# Single mutations in a minibinder against a YceI-like protein

The target is a lipid/polyisoprenoid-binding YceI-like domain-containing protein from unclassified Chloroflexota.

Target sequence: MSPTPTPAASSSGTGVTTTSGDWVVSNTSRATAKVREQLVTVNLPSDAVLVAAGASGSFTLSDDGTFSSDSKITFDLTTLSSDQSQRDQFVKMDTLATRQYPTAQLVPTKVSGLSLPLPASGQFTFTLTGNLTIHGTTKVVTFDVTAQRDAGVLTATATANPSLKFEDFGMSAPSVPLRVLSVVDEIRLSVNLVANGPTT

Starting binder, the first reference: NSEYERRKRAYRRELLRELRKVKRRFRGNPGATEAEIKVAFIEVYYALSDRIKREVEDPAEIKDLEVYLFEVMYDEQQAFIRELNQ

Co-folded model of the target and the binder:
């Protein structure tokens, strides 16, 4: 027998679509990776700060704290940029192999410590678990999240905790020849997310 | 832009010319490691990249040239390493 008929008319009574709904990722979202390095020219370690843009995707959060199976957030790694264009080219071509793996993808799976259904406005602090794919390798990652919702706009800062390792994603930490003496095998990843969804 | 495209071709020719010198050096030194070859190739690229930043005014053109020329250098490097391993 065919599935249920057009859902619009028959599903309005108890279906609450307003608190969890569909959220569309804005391309103003940014992913930032900080990597501790020792440069040839200075005596003290410093952070390389690399930012990716070109965000896209969507997600649907259910009142039980899980995400729909088609939820995905994507960043375009070919946009990756830092204060050093030579670092950028090396990292994209050699470390990340962006010709083969042009995107970083996060498939969110669940939230913890978030009261649901989500109020139409307010500030929230919670943990997000998801599957992160970089360089063709997928790993489970957790984020500490602070988010605000207002007038159908969700803004969030998500910080990976624990931090990531290059080696876990089949990469070598990017010791850029003639510029970098050493790089710590740690990626401190954060995401500034902007998404549009239900106002109520 | 035909002027930009002529400039891009000129930088590419310069890069390939300098890389040929590097390749000749390593063909005469069969004990070289992959790491040494990679450093020598990227030194050529860094010198050209620094020169482009000095000679080209438009930041968008600088970025496009740096991306393109890195790709050319990288492909030449990988092909040369494969050649030496055969």

Every structure described here is a computer model, and whether a mutation helps or hurts binding is likewise a computed prediction that no experiment has checked.

## K21R

According to the prediction, the K21R variant binds the target about as well as the reference, which stays unchanged. Residue 21 lies on the binder's helix 1, and neither the original lysine nor the new arginine makes a steady contact with the target. The mutation also keeps the positive charge. A conservative swap away from the interface probably has little to act on.

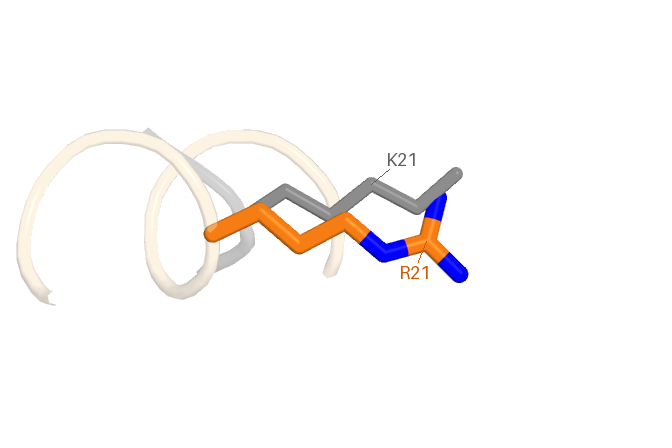
Close-up of K21R, with the old side chain in gray and the new one in orange (target residues are blue in these views, but none is close enough to be drawn). These views use one predicted model apiece and draw its polar contacts as dashes; the text goes by what most predictions agree on, which may be fewer bonds.

## K53V

K53V yields a binder that is predicted to grip the target less firmly than the reference, so the starting design is kept. Lys53, on helix 2, sits at the fringe of the interface, only just reaching the target's Ser85 and Gln86. Val53 has no steady contact at all. The likely reason is that a short, nonpolar side chain offers nothing to these two polar residues.

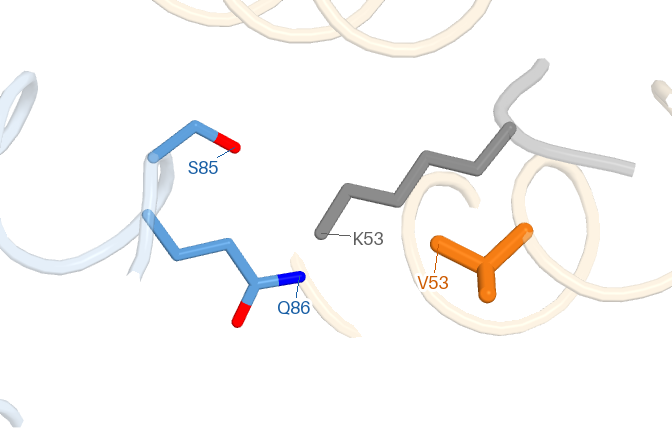
Close-up of K53V, with the target's Ser85 and Gln86.

## E66Q

Once E66Q is introduced, the binder is expected to become weaker, and the reference does not change. Glu66, on helix 3, hydrogen-bonds to the target's Ser85. Gln66 is similar in size but uncharged, and it keeps only marginal contact with Ser85 and Gln86. Elsewhere, the binder's Tyr74 gains a hydrogen bond to the backbone of the target's Met93, which evidently does not make up the difference. Losing the Ser85 hydrogen bond is a plausible cause, though the lost charge may matter too.

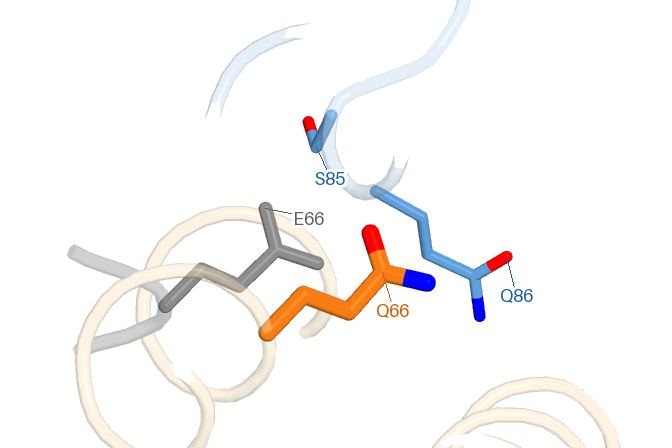
Close-up of E66Q, with the target's Ser85 and Gln86.

## E66N

According to the prediction, the E66N variant binds the target worse than the reference, which again stays in place. This time the hydrogen bond to the target's Ser85 survives, since Asn66 makes it just as Glu66 does. That bond alone therefore cannot account for the value of glutamate here. What Asn66 and Gln66 share is the missing negative charge, so the charge itself may contribute, although the contacts do not show how.

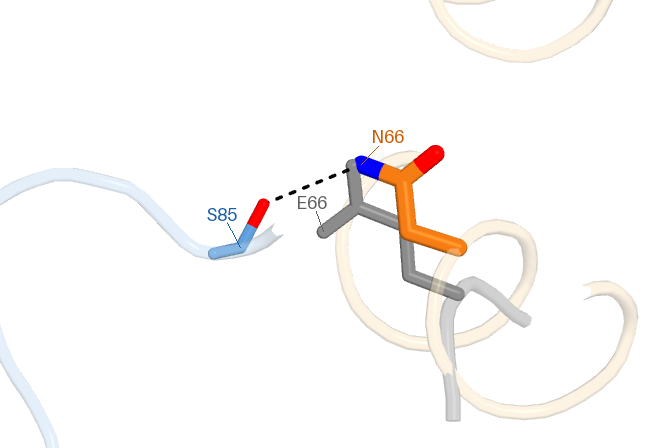
Close-up of E66N, with the target's Ser85.

## I42F

I42F yields a binder that is predicted to grip the target far more firmly than the reference, and it becomes the new reference. Residue 42 is on helix 2, where both Ile42 and Phe42 rest against the target's Phe90 and Pro177. The partners are the same, but phenylalanine brings a larger, flat aromatic surface to two nonpolar, ring-bearing residues, which probably suits them better. The binder's Tyr45 also picks up a contact with the target's Gln86.

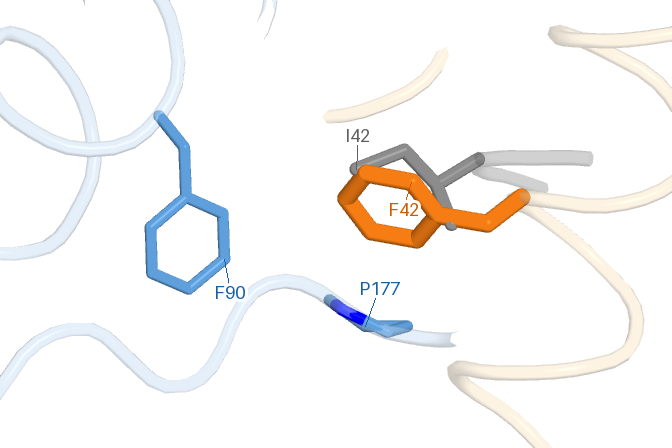
Close-up of I42F, with the target's Phe90 and Pro177.

## D75E

Once D75E is introduced, the binder is expected to become weaker, so the design carrying Phe42 remains the reference. Asp75, on helix 3, forms a salt bridge with the target's Arg99. Glu75 keeps that salt bridge and adds a contact with the target's Met93, while Tyr45 gains a hydrogen bond to Gln86. On contacts alone this looks like an improvement, so they do not explain the result. One possibility is that the longer, more flexible glutamate pays more to be held in place.

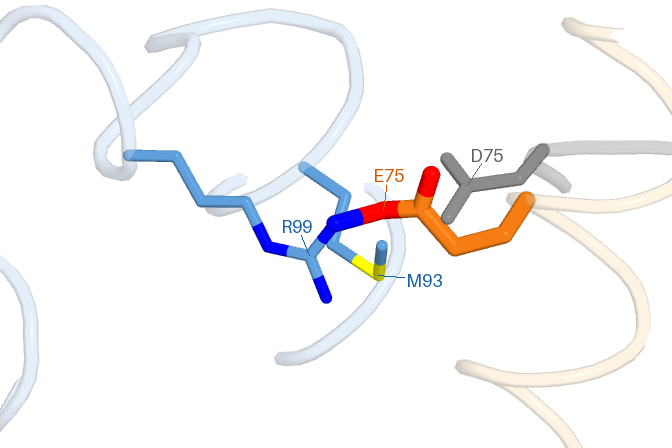
Close-up of D75E, with the target's Met93 and Arg99.

## E71A

According to the prediction, the E71A variant binds the target about as well as the reference, which is kept. Residue 71, on helix 3, touches the target's Met93 both as glutamate and as alanine. Two contacts with the target's Gln86 disappear elsewhere, one from Tyr45 and a hydrogen bond from Ser49, with no clear cost. Met93 is nonpolar, so a small nonpolar alanine may serve it about as well as the glutamate does.

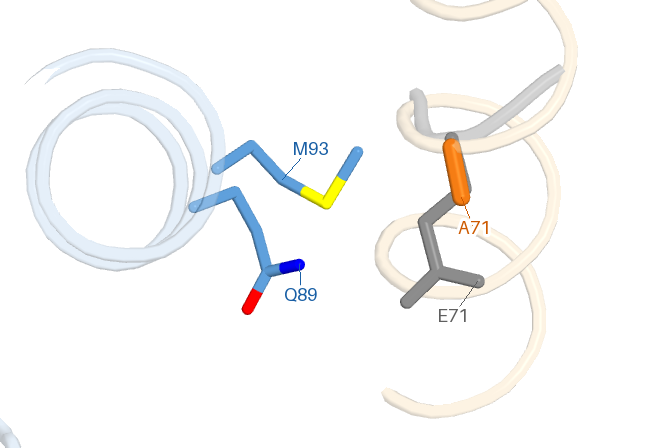
Close-up of E71A, with the target's Gln89 and Met93.

## F42L

F42L yields a binder that is predicted to grip the target far less firmly than the reference, so Phe42 stays. Leu42 still touches the target's Phe90 but no longer reaches Pro177. The binder's Val39 takes up a contact with Pro177, yet Tyr46 loses both its hydrogen bond to the Pro177 backbone and its contact with Leu178. Leucine is nonpolar too, so greasiness alone seems insufficient here; the aromatic ring appears to matter.

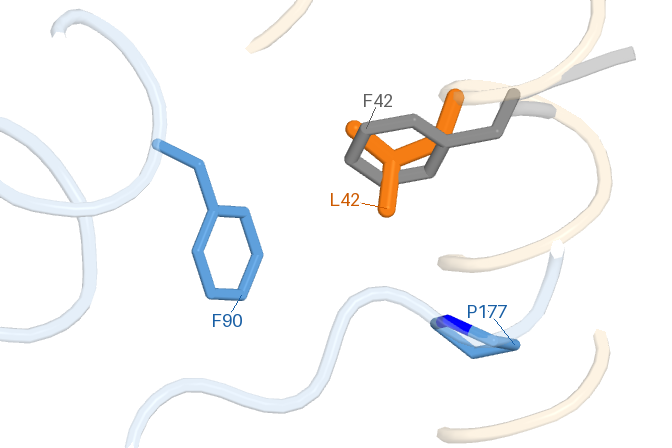
Close-up of F42L, with the target's Phe90 and Pro177.

## Y74V

Once Y74V is introduced, the binder is expected to become far weaker, and the reference stands. Tyr74, on helix 3, does two jobs: it rests against the target's Met93 and Asp94, and it hydrogen-bonds to Asp94. Val74 keeps only the Met93 contact, having no polar group to offer Asp94. The binder's Lys38 forms a new salt bridge with Asp94, but this does not rescue the design. Tyr45 also loses its contact with Gln86.

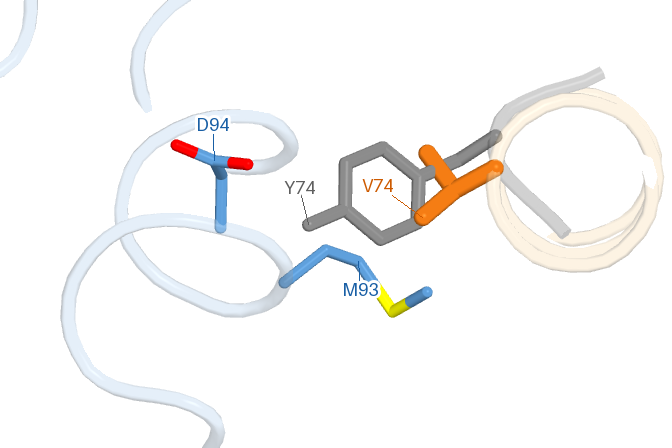
Close-up of Y74V, with the target's Met93 and Asp94.

## Y46Q

According to the prediction, the Y46Q variant binds the target worse than the reference, which does not change. Tyr46, on helix 2, touches the target's Gln86, Leu178 and Arg179 and hydrogen-bonds to the backbone of Pro177. Gln46 keeps only Gln86. New polar contacts appear, a salt bridge from Lys38 to Asp94 and a hydrogen bond from Asp50 to Gln86, while Tyr45 and Val67 lose theirs with Gln86 and Gln89. Glutamine probably lacks the broad aromatic surface that lets tyrosine span several partners.

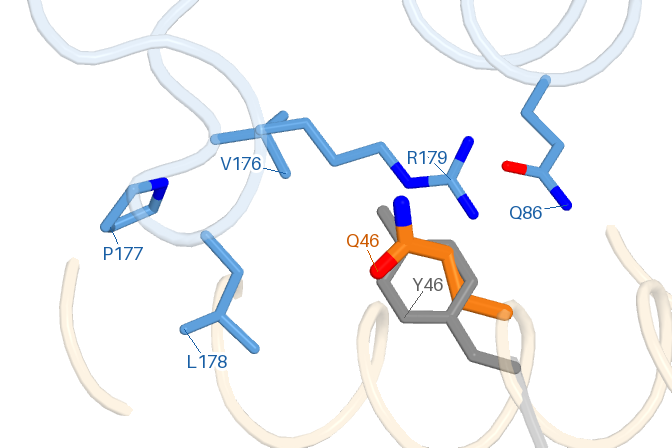
Close-up of Y46Q, with the target's Gln86, Val176, Pro177, Leu178 and Arg179.

## V67Y

V67Y yields a binder that is predicted to grip the target far more firmly than the reference, and it is carried forward as the new one, now with both Phe42 and Tyr67. On helix 3, Val67 touches only the target's Gln89. Tyr67 touches Ser85, Asp88 and Gln89 and hydrogen-bonds to Asp88, while the residue's own backbone hydrogen-bonds to Gln89. Nearby, Lys63 gains a hydrogen bond to Ser81, Glu66 a contact with Ser85, and Phe70 a contact with Gln86; Tyr45 and Ser49 let go of Gln86. Tyrosine's size and its hydroxyl group likely suit this largely polar patch better than a small, nonpolar valine.

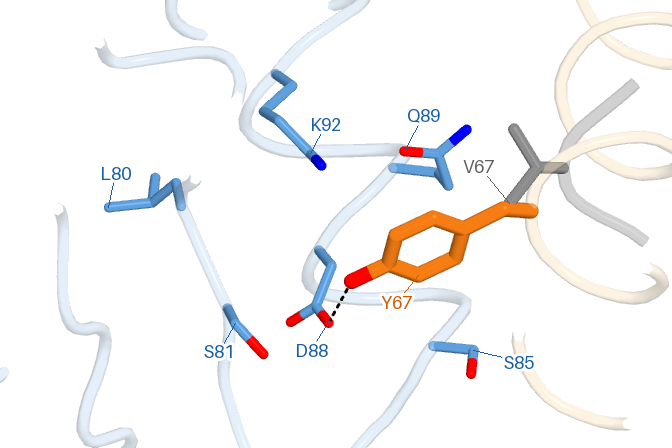
Close-up of V67Y, with the target's Leu80, Ser81, Ser85, Asp88, Gln89 and Lys92.

## E43H

Once E43H is introduced, the binder is expected to become neither clearly tighter nor clearly weaker, so the reference is kept. Residue 43, on helix 2, rests against the target's Leu178 as glutamate and as histidine alike. Leu178 cannot pair with a charge, which may be why exchanging one polar side chain for another matters so little.

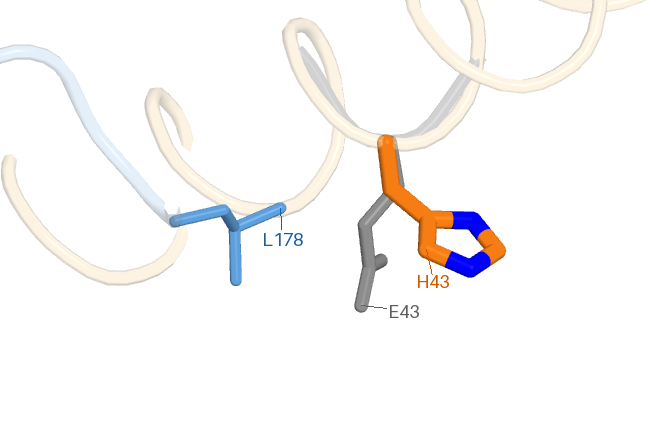
Close-up of E43H, with the target's Leu178.

## K63E

According to the prediction, the K63E variant binds the target far worse than the reference, which stays. Lys63, on helix 3, hydrogen-bonds to the target's Ser81; Glu63 has no steady contact. The effect spreads to neighbors, as Glu66 loses its hydrogen bond and contact with Ser85, and Tyr67 loses its contact with Ser85. Reversing the charge beside another glutamate on the same helix may unsettle this edge of the interface.

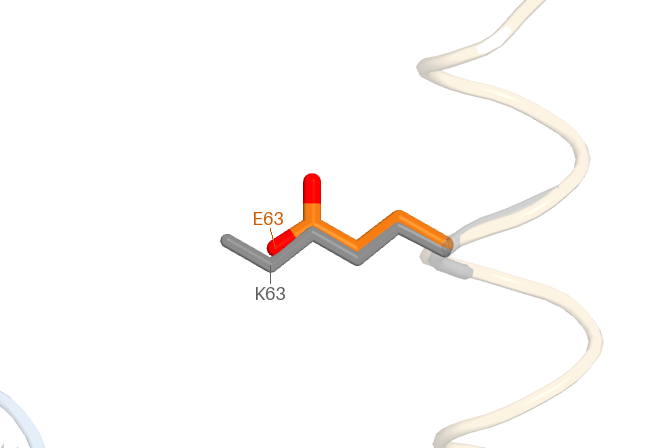
Close-up of K63E, with the old binder laid onto the new pose and no target residue close enough to be drawn.

## F70T

F70T yields a binder that is predicted to grip the target far less firmly than the reference, so Phe70 stays. On helix 3, Phe70 touches four target residues: Gln86, Gln89, Phe90 and Met93. Thr70 keeps only Gln89. Tyr46 also loses Gln86, and Tyr74 exchanges its hydrogen bond to Asp94 for one to the Met93 backbone. Threonine is probably just too small to cover the surface that phenylalanine fills.

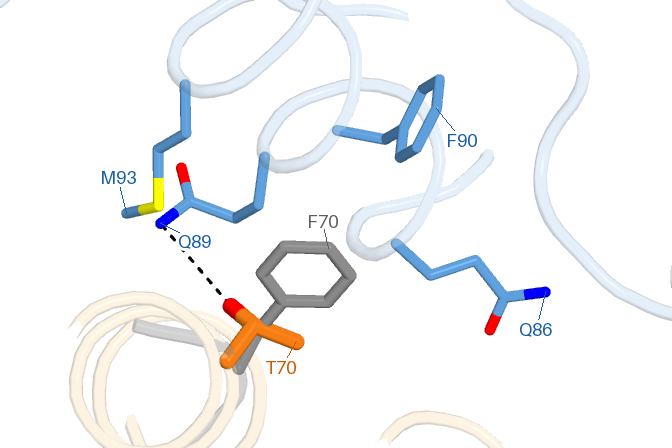
Close-up of F70T, with the target's Gln86, Gln89, Phe90 and Met93.

## F42W

Once F42W is introduced, the binder is expected to become weaker, and the reference remains. Trp42 keeps the contacts with the target's Phe90 and Pro177 and adds one with Val176. More contact does not mean better predicted binding here. Tryptophan is aromatic but bulkier, so it may fit this spot less comfortably than phenylalanine.

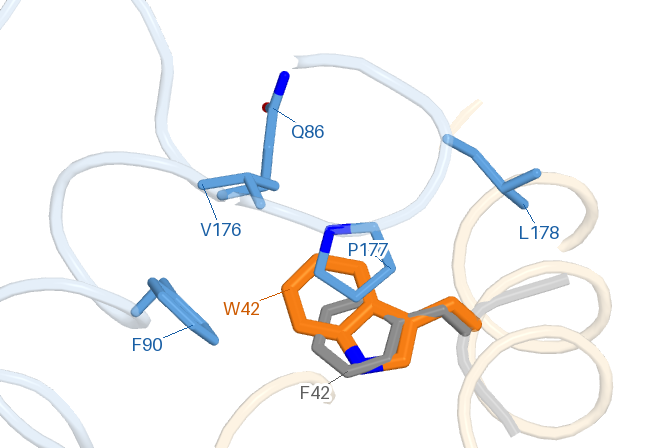
Close-up of F42W, with the target's Gln86, Phe90, Val176, Pro177 and Leu178.

## F70R

According to the prediction, the F70R variant binds the target far worse than the reference, which is unchanged. The model does not settle on a trustworthy placement for this variant, so its contacts cannot be compared with those of Phe70. A likely reason is that a charged arginine is poorly suited to a position that faces the nonpolar Phe90 and Met93.

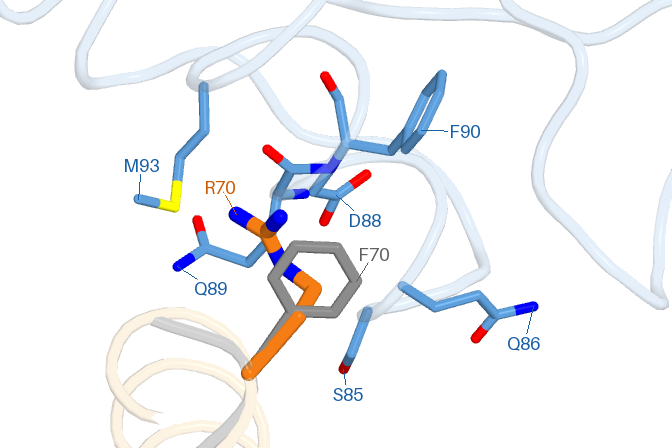
Close-up of F70R, with the variant laid onto the earlier design's pose beside the target's Ser85, Gln86, Asp88, Gln89, Phe90 and Met93.

## F42K

F42K yields a binder that is predicted to grip the target far less firmly than the reference, so Phe42 is retained. Lys42 still touches the target's Phe90 and Pro177 and even gains a salt bridge with Asp94. Around it, Val39 shifts from Leu178 to Pro177, while Tyr46 loses Leu178 and trades its hydrogen bond to the Pro177 backbone for one to the Gln86 backbone, also touching Val176. The new salt bridge apparently cannot repay the loss of an aromatic ring in nonpolar surroundings.

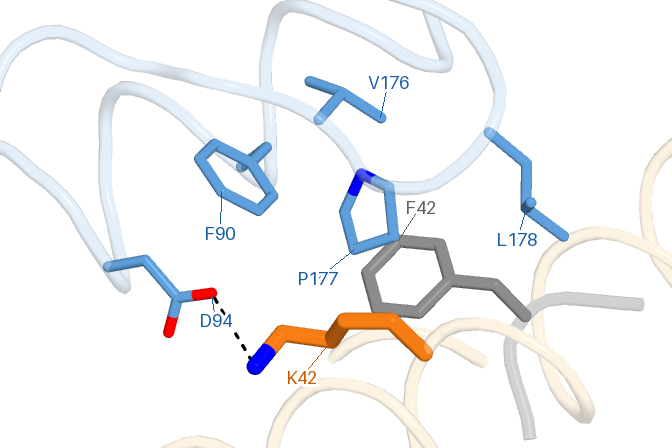
Close-up of F42K, with the target's Phe90, Asp94, Val176, Pro177 and Leu178.

## The final design

The overall best is the reference carrying I42F and V67Y, predicted to bind far better than the starting design.

Final binder: NSEYERRKRAYRRELLRELRKVKRRFRGNPGATEAEIKVAFFEVYYALSDRIKREVEDPAEIKDLEYYLFEVMYDEQQAFIRELNQ

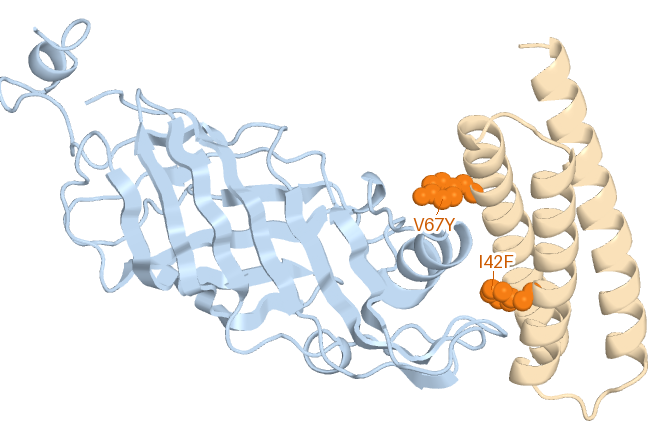
The whole final complex, with the target in pale blue, the binder in pale orange and the side chains that differ from the start as orange spheres.

## What this target wants from a binder

The predictions favor a nonpolar, aromatic center with polar contacts around it. At position 42, facing the target's Phe90 and Pro177, phenylalanine is preferred to isoleucine, leucine, tryptophan and lysine, so both the ring and its size seem to count. Position 70 also wants phenylalanine, to cover Phe90, Met93 and the neighboring glutamines; a small threonine or a charged arginine is best avoided.

Tyrosine is favored where a side chain must offer both surface and a hydrogen bond: at 46 near Pro177 and Leu178, at 67 near Asp88, and at 74 near Asp94. Each was compared with only one alternative.

Around these, the predictions favor a positive charge at 63, glutamate at 66 and aspartate at 75, the last paired with Arg99. The reasons for the preferences at 66 and 75 remain unclear. Positions 21 and 43 look tolerant of the changes tried. So does 71, but it was tested before Tyr67 was present, and in the final model Glu71 forms a salt bridge with Arg99, so its role may have changed.

Finally, counting contacts is not enough: D75E, F42W and F42K each gain some, yet all are predicted to bind worse. A new contact is worth pursuing only if the side chain also suits its surroundings.